# Reading a nanobody interface on an NfeD-like domain

The starting design is a nanobody that rests its three CDR loops mainly against the strands of its target, an NfeD-like C-terminal domain-containing protein from an Acidobacteriota bacterium. All structures and binding effects here are computed, not measured, and may be mistaken.

Target: MTTTKEIVPLHGTLRGEGRQRTCSVQATRSSMYEDESTVPVATAYSRCDIVDGDDFPEGDYELEFDGKKVLLTKKGGRYLIRE

Starting nanobody: QVQLVESGGGLVQPGGSLRLSCAASGSISLRSMTGWYRQAPGKQRELVAHIDFIGSTSYADSVKGRFTISRDNAKNTVYLQMNSLKPEDTAVYYCNEVRFPNFDDDSDDYELEQSWGQGTQVTVSS

Folding the sequences together gives this model.
């Protein structure tokens, strides 16, 4: 089993705490592979970093991209993914 | 817990098309990958296609260019469009979800849970 991590760039709209902004998002994707396979057997998304989102207050946010919604909490200067 | 129900299988002539559906009873997780496997008689189950939460897709080499996986998040449904079908595509097709229920964002430790559908038969024959 081999695990790799990569940054996946996304663009979306961040809403919360009375604010809204179109943002660039860098999501961390972990992929797990068996042996010499080039097709992952599993992937998961663990974290999002919002480019130019440092000025938003701590609190709860919704990131919308490509018709999907991801719930986030800004805490300790970082956006943490909630489902 | 997620239950997966496949539909859309059947008998089709070579060169034909079928669309498989996999409906999930629960919400799609950011920590899951959904896809299709197939198993022909006397062979091991093999990966066909996967799609993750953000829509990133992966395909087995044997189906690239002929099969397309897609997802409708509003319906919690994943589709497999199968075009240019060949007799060697004959198999039972299983919907699968792989998830990490306790995934940590910086950990190398992954606990995997899998859910499987009951399968739908696809037969490509004259």
């Amino acid at each position: 089993m081999t695990t790799t991590k990569e940054i996946v760039p996304l663009h979306g709209t961040l809403r919360g705490e009375g604010r809204q902004r179109t943002c660039s998002v860098q999501a961390t994707r972990s992929s797990m592979y068996e042996d010499e396979s080039t097709v992952p057997v599993a992937t998961a998304y663990s974290r999002c970093d919002i480019v130019d989102g440092d000025d938003f207050p701590e609190g709860d946010y919704e990131l919308e991209f490509d018709g999907k919604k991801v719930l986030l909490t800004k805490k300790g200067g970082r956006y943490l993914i909630r489902e | 817990q997620v239950q997966l129900v496949e539909s859309g299988g059947g008998l089709v002539q070579p060169g034909g098309s079928l669309r498989l559906s996999c409906a999930a009873s629960g919400s799609i997780s950011l920590r899951s990958m959904t896809g299709w496997y197939r198993q022909a008689p006397g062979k091991q189950r093999e990966l066909v296609a996967h799609i993750d939460f953000i829509g990133s897709t992966s395909y087995a080499d044997s189906v690239k260019g002929r099969f397309t996986i897609s997802r409708d998040n509003a319906k919690n449904t994943v589709y497999l469009q199968m075009n240019s079908l060949k007799p060697e595509d004959t198999a039972v097709y299983y919907c699968n979800e792989v998830r990490f229920p306790n995934f940590d964002d910086d950990s190398d430790d992954y606990e995997l849970e899998q859910s499987w559908g009951q399968g739908t038969q696809v037969t490509v024959s004259s």

Numbering runs sequentially along each chain, without an antibody scheme. The nanobody's CDR1 lies by target Tyr45 and Glu83, CDR2 spans target Arg29, Tyr45 and Phe65, and CDR3 covers target Met32 and Ala42 through Arg47. Each round makes swaps in the incumbent, the best nanobody so far, and is judged against it.

## Phe53 to Asp, Asp105 to Asn, Ser107 to Asp, Tyr110 to Thr

Phe53 touches target Lys68 and Val70, Asp105 meets target Lys5, Ser46 and Arg47, Ser107 grazes that lysine, and Tyr110 contacts target Thr3 and Met32. How does this more polar set fare?

It is predicted to bind more weakly, and no reliable pose emerges. Losing two aromatic rings may cost packing.

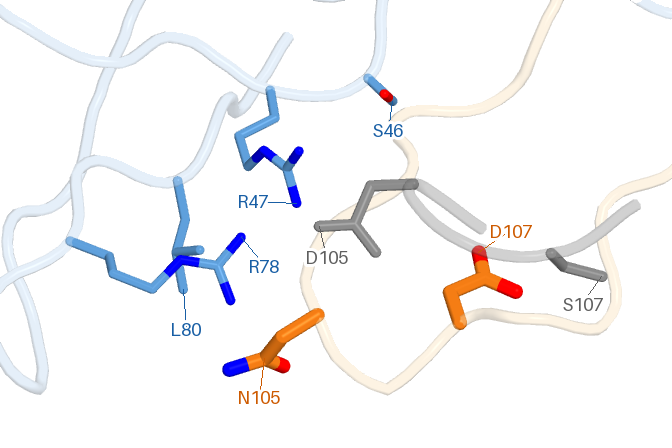
Asp105 to Asn and Ser107 to Asp near target Ser46 and Arg47, with old side chains gray, new ones orange and target residues blue. Each close-up shows one of several predicted models, with close polar atoms joined by dashes; the text counts only contacts that most of the models share.

## Phe100 to Asp

Phe100 covers target Met32, Ala42, Thr43 and Ala44. What does a carboxylate do here?

The predicted effect is negative, and the placement becomes uncertain. This largely nonpolar patch probably cannot repay the cost of stripping water from a charge.

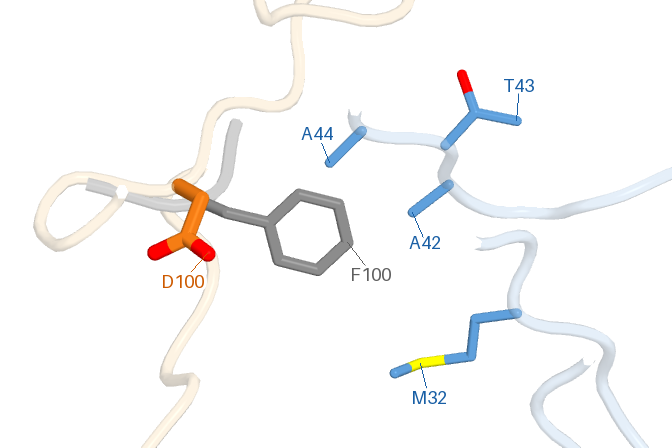
Phe100 to Asp beside target Met32 and Ala42 through Ala44.

## Ile54 to Asn

Ile54 leans on target Tyr45 and Phe65. How does an amide of similar size compare?

It scores below the incumbent, without a dependable pose. The two target rings likely prefer a hydrocarbon neighbor.

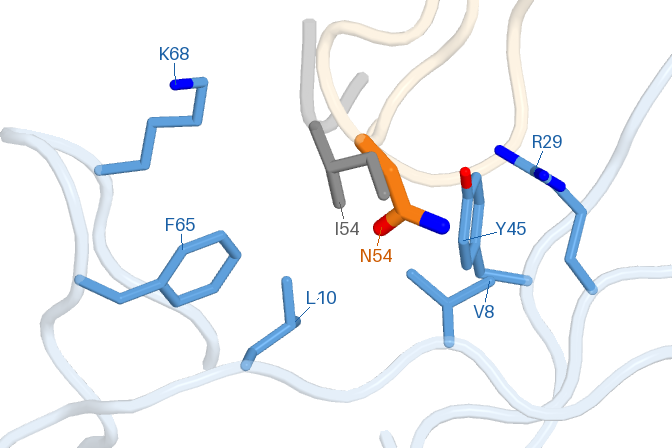
Ile54 to Asn near target Tyr45 and Phe65.

## Ser32 to Gly, Phe53 to Tyr, Ile54 to Gly, Val98 to Thr

Ser32 brushes target Thr43, and Val98 brushes target Val41 and Ala42, while Phe53 and Ile54 supply CDR2's hydrophobic contacts. What follows from changing all four?

Predicted binding weakens and the pose is unresolved. Deleting the side chain at 54 is a plausible cause, though it is not isolated.

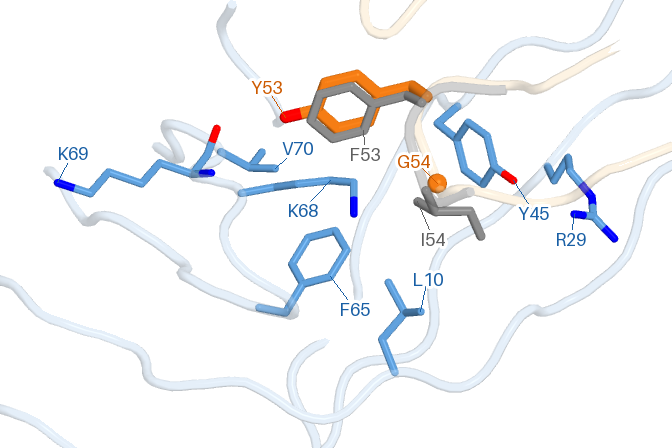
Phe53 to Tyr and Ile54 to Gly near target Tyr45, Phe65 and Lys68.

## Leu30 to Thr

Leu30 touches target Val70, Ile81 and Glu83, and its backbone hydrogen-bonds to that of target Tyr45. How does a shorter residue do?

The variant is predicted to bind more weakly and has no trustworthy placement. Threonine keeps the backbone groups, so lost nonpolar bulk is a likely explanation.

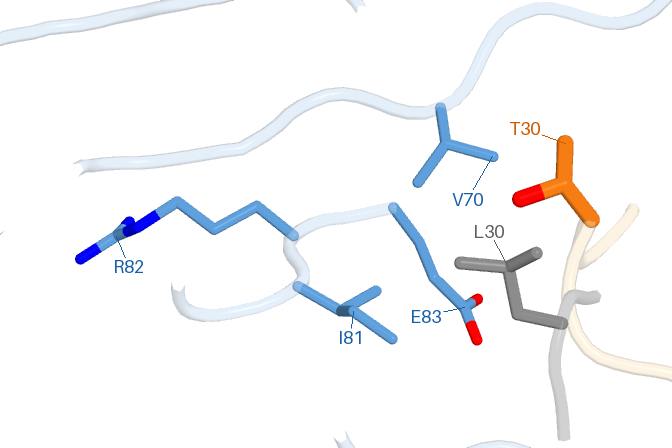
Leu30 to Thr beside target Val70 and Ile81.

## Leu30 to Thr, Arg31 to Tyr, Ser32 to Ile, Tyr110 to Asp

Arg31 forms a salt bridge with target Glu83. What happens when it changes along with Leu30 (by target Val70), Ser32 (by target Thr43) and Tyr110 (by target Met32)?

The set scores below the incumbent, with no clear pose. Thr30 is already unfavorable alone, so little can be learned about its companions.

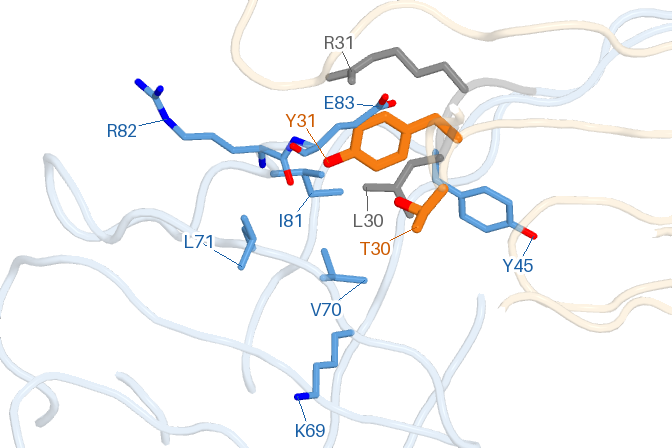
Leu30 to Thr and Arg31 to Tyr near target Ile81 and Glu83.

## Arg31 to Leu, Asp52 to His, Phe53 to Tyr, Tyr59 to Leu

Arg31 pairs with target Glu83, and Asp52 pairs with target Arg29 while hydrogen-bonding to target Tyr45. Phe53 sits by target Lys68, and Tyr59 skims target Val39. Which way does this set go?

The predicted effect is negative, leaving the docking uncertain. Giving up both charged partners may be responsible.

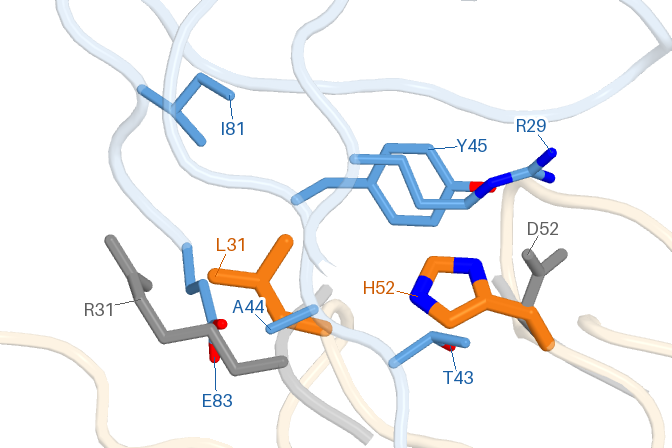
Arg31 to Leu and Asp52 to His near target Arg29, Tyr45 and Glu83.

## Ser29 to Arg, Leu30 to Arg, Phe53 to Tyr, Phe100 to Asn

Ser29 hydrogen-bonds to target Glu83. Leu30 and Phe53 flank target Val70, and Phe100 covers target Met32. What do more polar side chains bring?

They score below the incumbent and yield no reliable pose. Positions 30 and 100 again lose hydrophobic character, echoing the single swaps there.

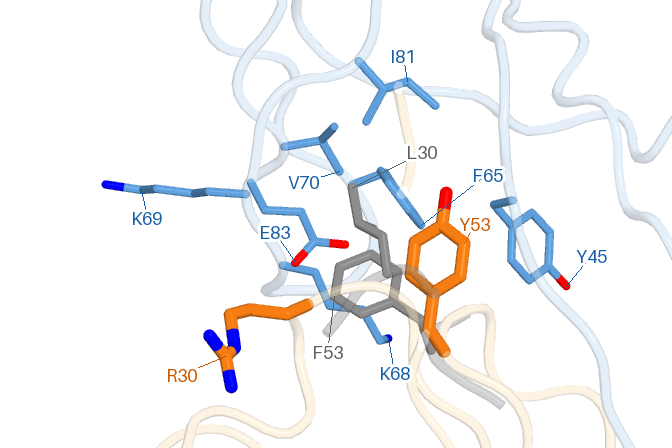
Leu30 to Arg and Phe53 to Tyr near target Val70 and Ile81.

## Ser107 to Tyr

Ser107, in CDR3, only just reaches target Lys5. What does a large ring change?

Predicted binding stays about the same, and the swap is not kept. Tyr107 finds no lasting target contact, suggesting a peripheral position.

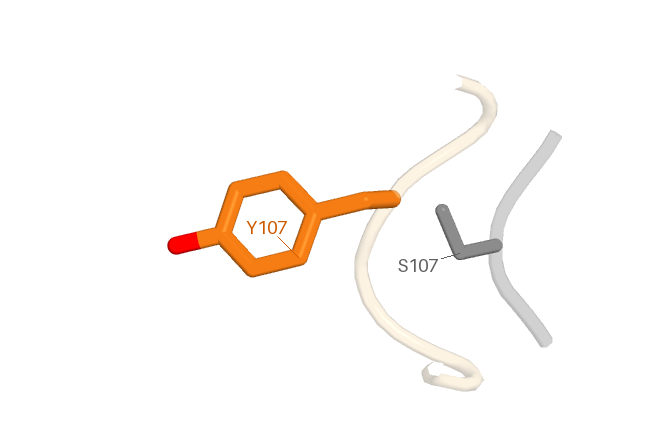
Ser107 to Tyr, with no target residue close enough to draw.

## Arg31 to Glu, Val98 to Lys, Phe100 to Ile, Phe103 to Ile

Arg31 faces target Glu83, Val98 borders target Val41, and Phe100 and Phe103 share target Ala44, with Phe103 also reaching target Ser30 and Ser46. How does this combination rank?

It scores below the incumbent, and its pose is doubtful. Repulsion between Glu31 and the target glutamate could contribute, as could the missing rings.

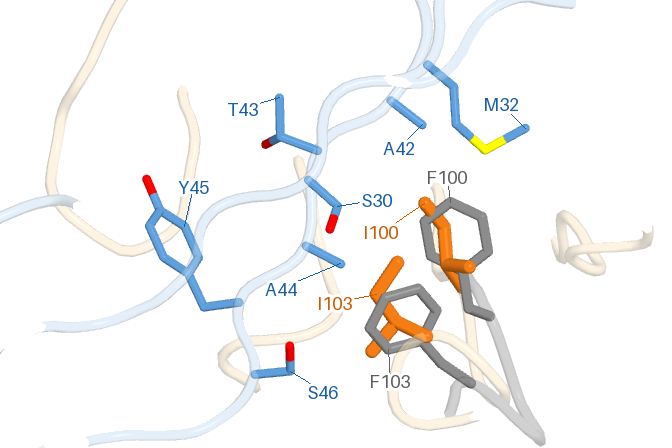
Phe100 to Ile and Phe103 to Ile near target Met32, Ala44 and Ser46.

## Ser56 to Arg, Asp105 to Gln, Ser107 to Gln, Tyr110 to Leu

Ser56 hydrogen-bonds to target Arg29, Asp105 and Ser107 lie near target Lys5, and Tyr110 touches target Met32. What is the net result?

Binding is predicted to be weaker, with no settled placement. Arg56 would put like charges close together, which is one possible reason.

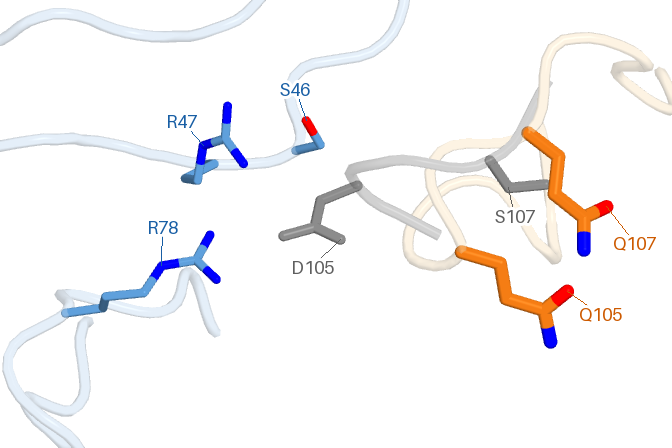
Asp105 to Gln and Ser107 to Gln near target Ser46 and Arg47.

## Ile54 to Leu, Ser56 to Tyr, Phe100 to Leu, Tyr110 to Phe

Ile54 contacts target Tyr45 and Phe65, Ser56 bonds to target Arg29, and Phe100 and Tyr110 share target Met32. How does this set compare?

It is predicted to bind more tightly and becomes the incumbent. Leu54 keeps both rings and adds target Leu10, while Tyr56 lies against target Val8 and Arg29. Leu100 retains only target Met32, which Phe110 touches along with target Met1. Broader CDR2 packing may explain the gain, but no swap is tested alone.

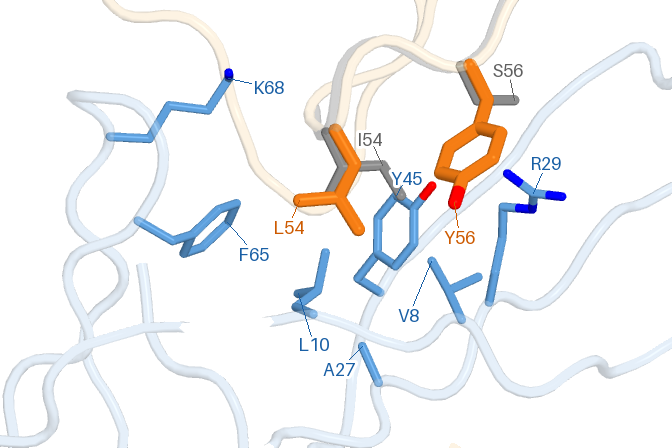
Ile54 to Leu and Ser56 to Tyr among target Val8, Leu10, Arg29 and Phe65.

## Ser29 to Glu, Arg31 to Asn, Ser58 to Phe, Phe110 to Leu

Ser29 and Arg31 both bond to target Glu83, Ser58 grazes target Val39 and Pro40, and Phe110 touches target Met1 and Met32. Where do these swaps lead?

The predicted effect is roughly neutral, so the incumbent stays. Glu29 loses touch and the salt bridge from position 31 disappears, but Asn31 bonds to the backbone of target Tyr45. Phe58 reaches target Arg29, Pro40 and Thr43, and Leu110 keeps target Met32. Gains and losses may cancel.

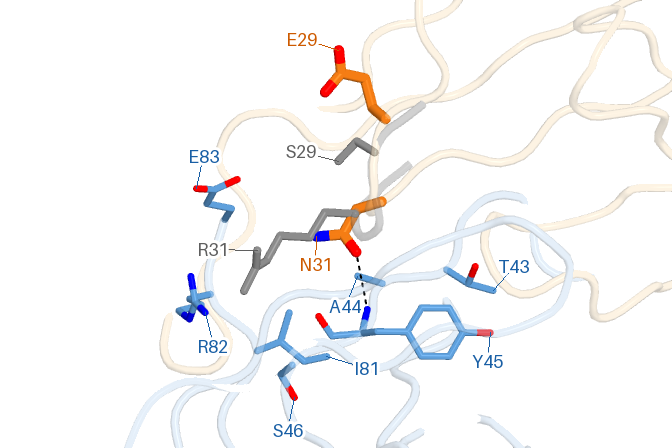
Ser29 to Glu and Arg31 to Asn near target Tyr45 and Glu83.

## Asp52 to Leu, Tyr56 to Leu, Asp105 to Glu, Asp106 to Glu

Asp52 bonds to target Arg29 and Tyr45, with Tyr56 alongside that arginine. Asp105 forms salt bridges with target Lys5 and Arg47, and Asp106 with target Arg78. What do two leucines and two longer acids do?

The variant is predicted to bind far more weakly and has no credible pose. Leu52 cannot reproduce the aspartate's polar bonds, a reasonable but unproven cause.

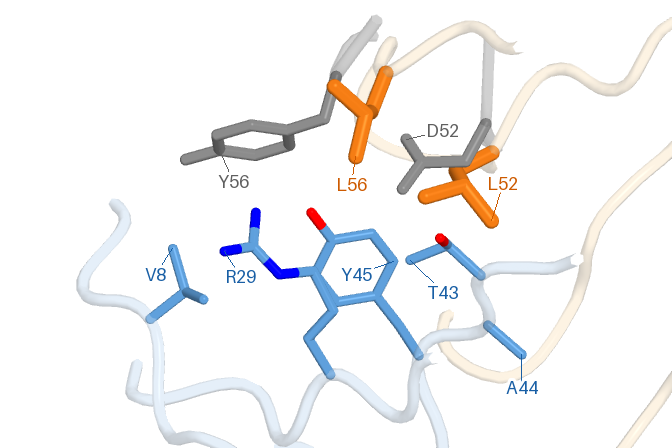
Asp52 to Leu and Tyr56 to Leu near target Arg29 and Tyr45.

## Met33 to Gln

Met33, in CDR1, rests on target Val41 and Ala42. How does an amide fare here?

It scores above the incumbent and is carried forward. Gln33 still touches target Ala42 and hydrogen-bonds to the backbone of target Thr43, probably satisfying an exposed polar group on the strand. Asp52 also gains a bond to that threonine, although Ser29 and Leu30 lose contacts.

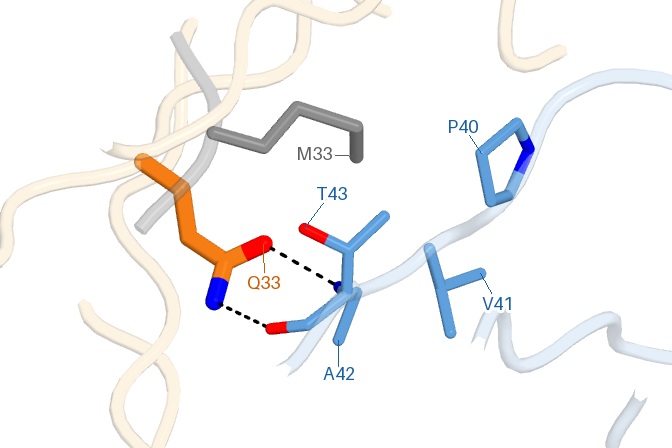
Met33 to Gln beside target Val41, Ala42 and Thr43.

## Phe53 to Leu

Phe53 now contacts target Tyr45 and Ile81. Does the ring matter?

Predicted binding is essentially unchanged, and Phe53 stays. Leu53 merely brushes target Glu83, so the ring's contacts seem to contribute little in this pose.

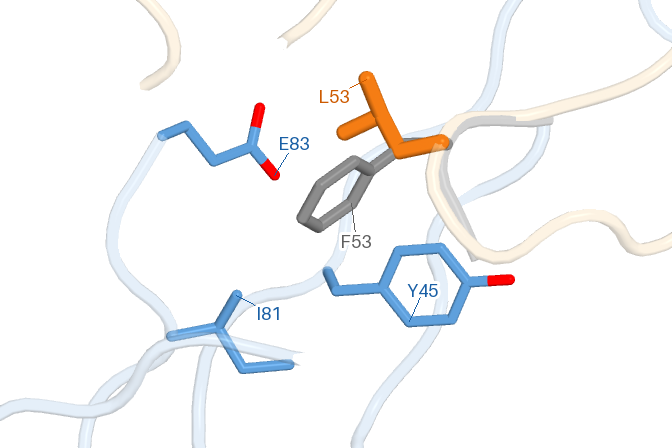
Phe53 to Leu near target Tyr45, Ile81 and Glu83.

## Leu30 to Phe, Ser58 to Asn, Pro101 to Val, Asn102 to Thr

Ser58 touches target Pro40, while Leu30, Pro101 and Asn102 currently make no persistent target contact. What comes of replacing them?

The predicted effect is positive, giving a new incumbent with a shifted pose. Phe30 nestles among target Ala27, Tyr45, Arg47, Cys48, Val70 and Ile81, and its backbone bond to target Tyr45 returns. Asn58 keeps target Pro40, while Val101 and Thr102 stay clear. Filling that pocket is the likeliest explanation, though the swaps are not separated.

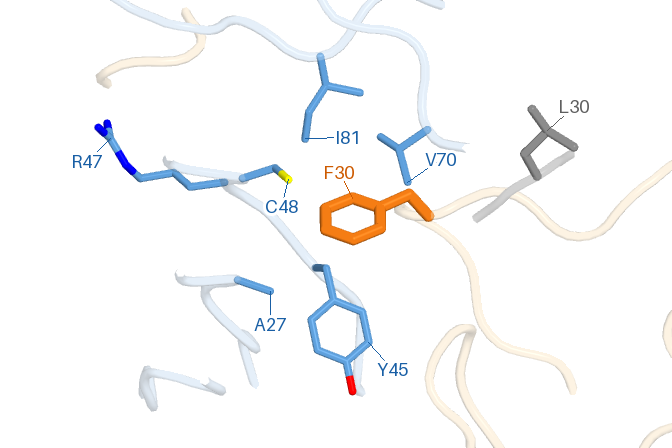
Leu30 to Phe among target Tyr45, Cys48, Val70 and Ile81.

## Ser32 to Val, Phe53 to Tyr, Tyr56 to Phe, Tyr59 to Ala

Ser32 skims target Thr43 and Ala44, and Tyr59 skims target Val39. Phe53 contacts target Tyr45, Lys68 and Val70, while Tyr56 contacts target Arg29 and Thr43. How does this set rank?

It scores far below the incumbent. Tyr53 trades target Val70 for a bond to the backbone of target Lys69, Val32 loses contact, and Phe56 and Ala59 keep their neighbors. These modest changes do not explain so large a drop.

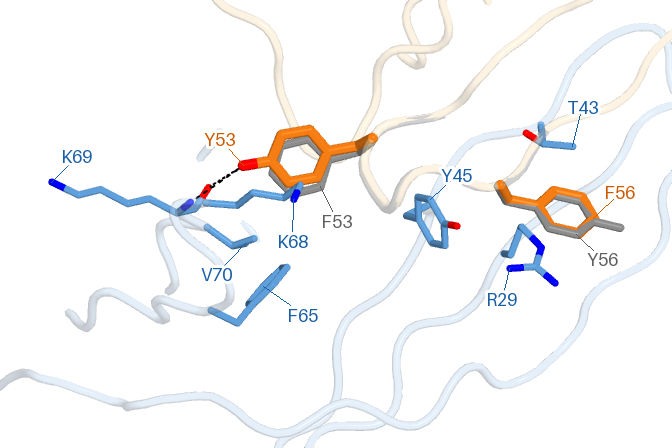
Phe53 to Tyr and Tyr56 to Phe near target Arg29, Tyr45 and Lys69.

## Glu113 to Pro

Glu113, late in CDR3, has no regular contact with the target. What does proline do there?

The variant is predicted to bind more tightly and is kept. Pro113 also stays off the target, but Leu100 and Asp108 gain contacts with target Ser30 as Asp106 loses its salt bridge to target Arg78. Proline restricts the backbone, so it may act by shaping the loop.

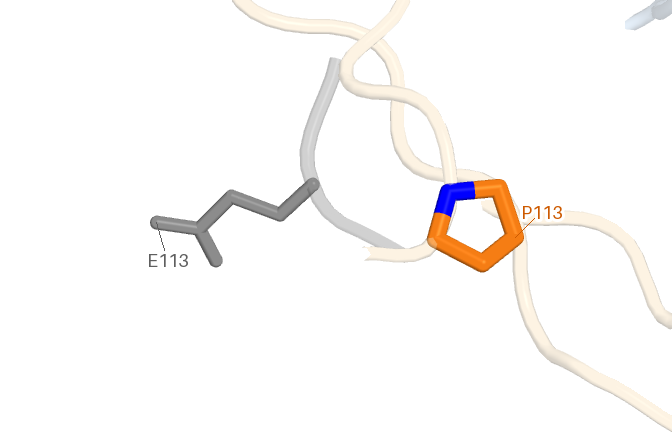
Glu113 to Pro, with no target residue close enough to draw.

## What this target wants

The best design overall carries Phe30, Gln33, Leu54, Tyr56, Asn58, Leu100, Val101, Thr102, Phe110 and Pro113. It is predicted to bind far more tightly than the start, with a confidently modelled interface.

Final nanobody: QVQLVESGGGLVQPGGSLRLSCAASGSISFRSQTGWYRQAPGKQRELVAHIDFLGYTNYADSVKGRFTISRDNAKNTVYLQMNSLKPEDTAVYYCNEVRLVTFDDDSDDFELPQSWGQGTQVTVSS

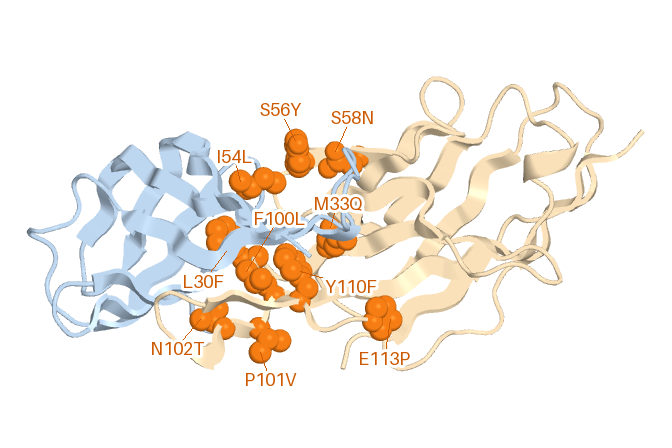
The final complex, with the target pale blue, the nanobody pale orange and side chains that differ from the start as orange spheres.

The predictions favor hydrophobic anchors around the target strand that carries Tyr45. Binder position 30 suits a large nonpolar group by target Val70 and Ile81, and position 54 suits leucine against target Leu10, Tyr45 and Phe65. Leu100 and Phe110 cover the surface around target Ser30 and Ala44, while Tyr56 lies along target Arg29.

Between these anchors, the models favor precise polar partners: Gln33 for the backbone of target Thr43, and Asp52 for target Thr43 and Tyr45. Proline at 113 appears to help indirectly.

The clearest things to avoid are small polar or charged residues at binder positions 30, 54 and 100. Replacing Asp52 or placing tyrosine at 53 also accompanies weaker predicted binding, but only in combined swaps, so those warnings are less certain.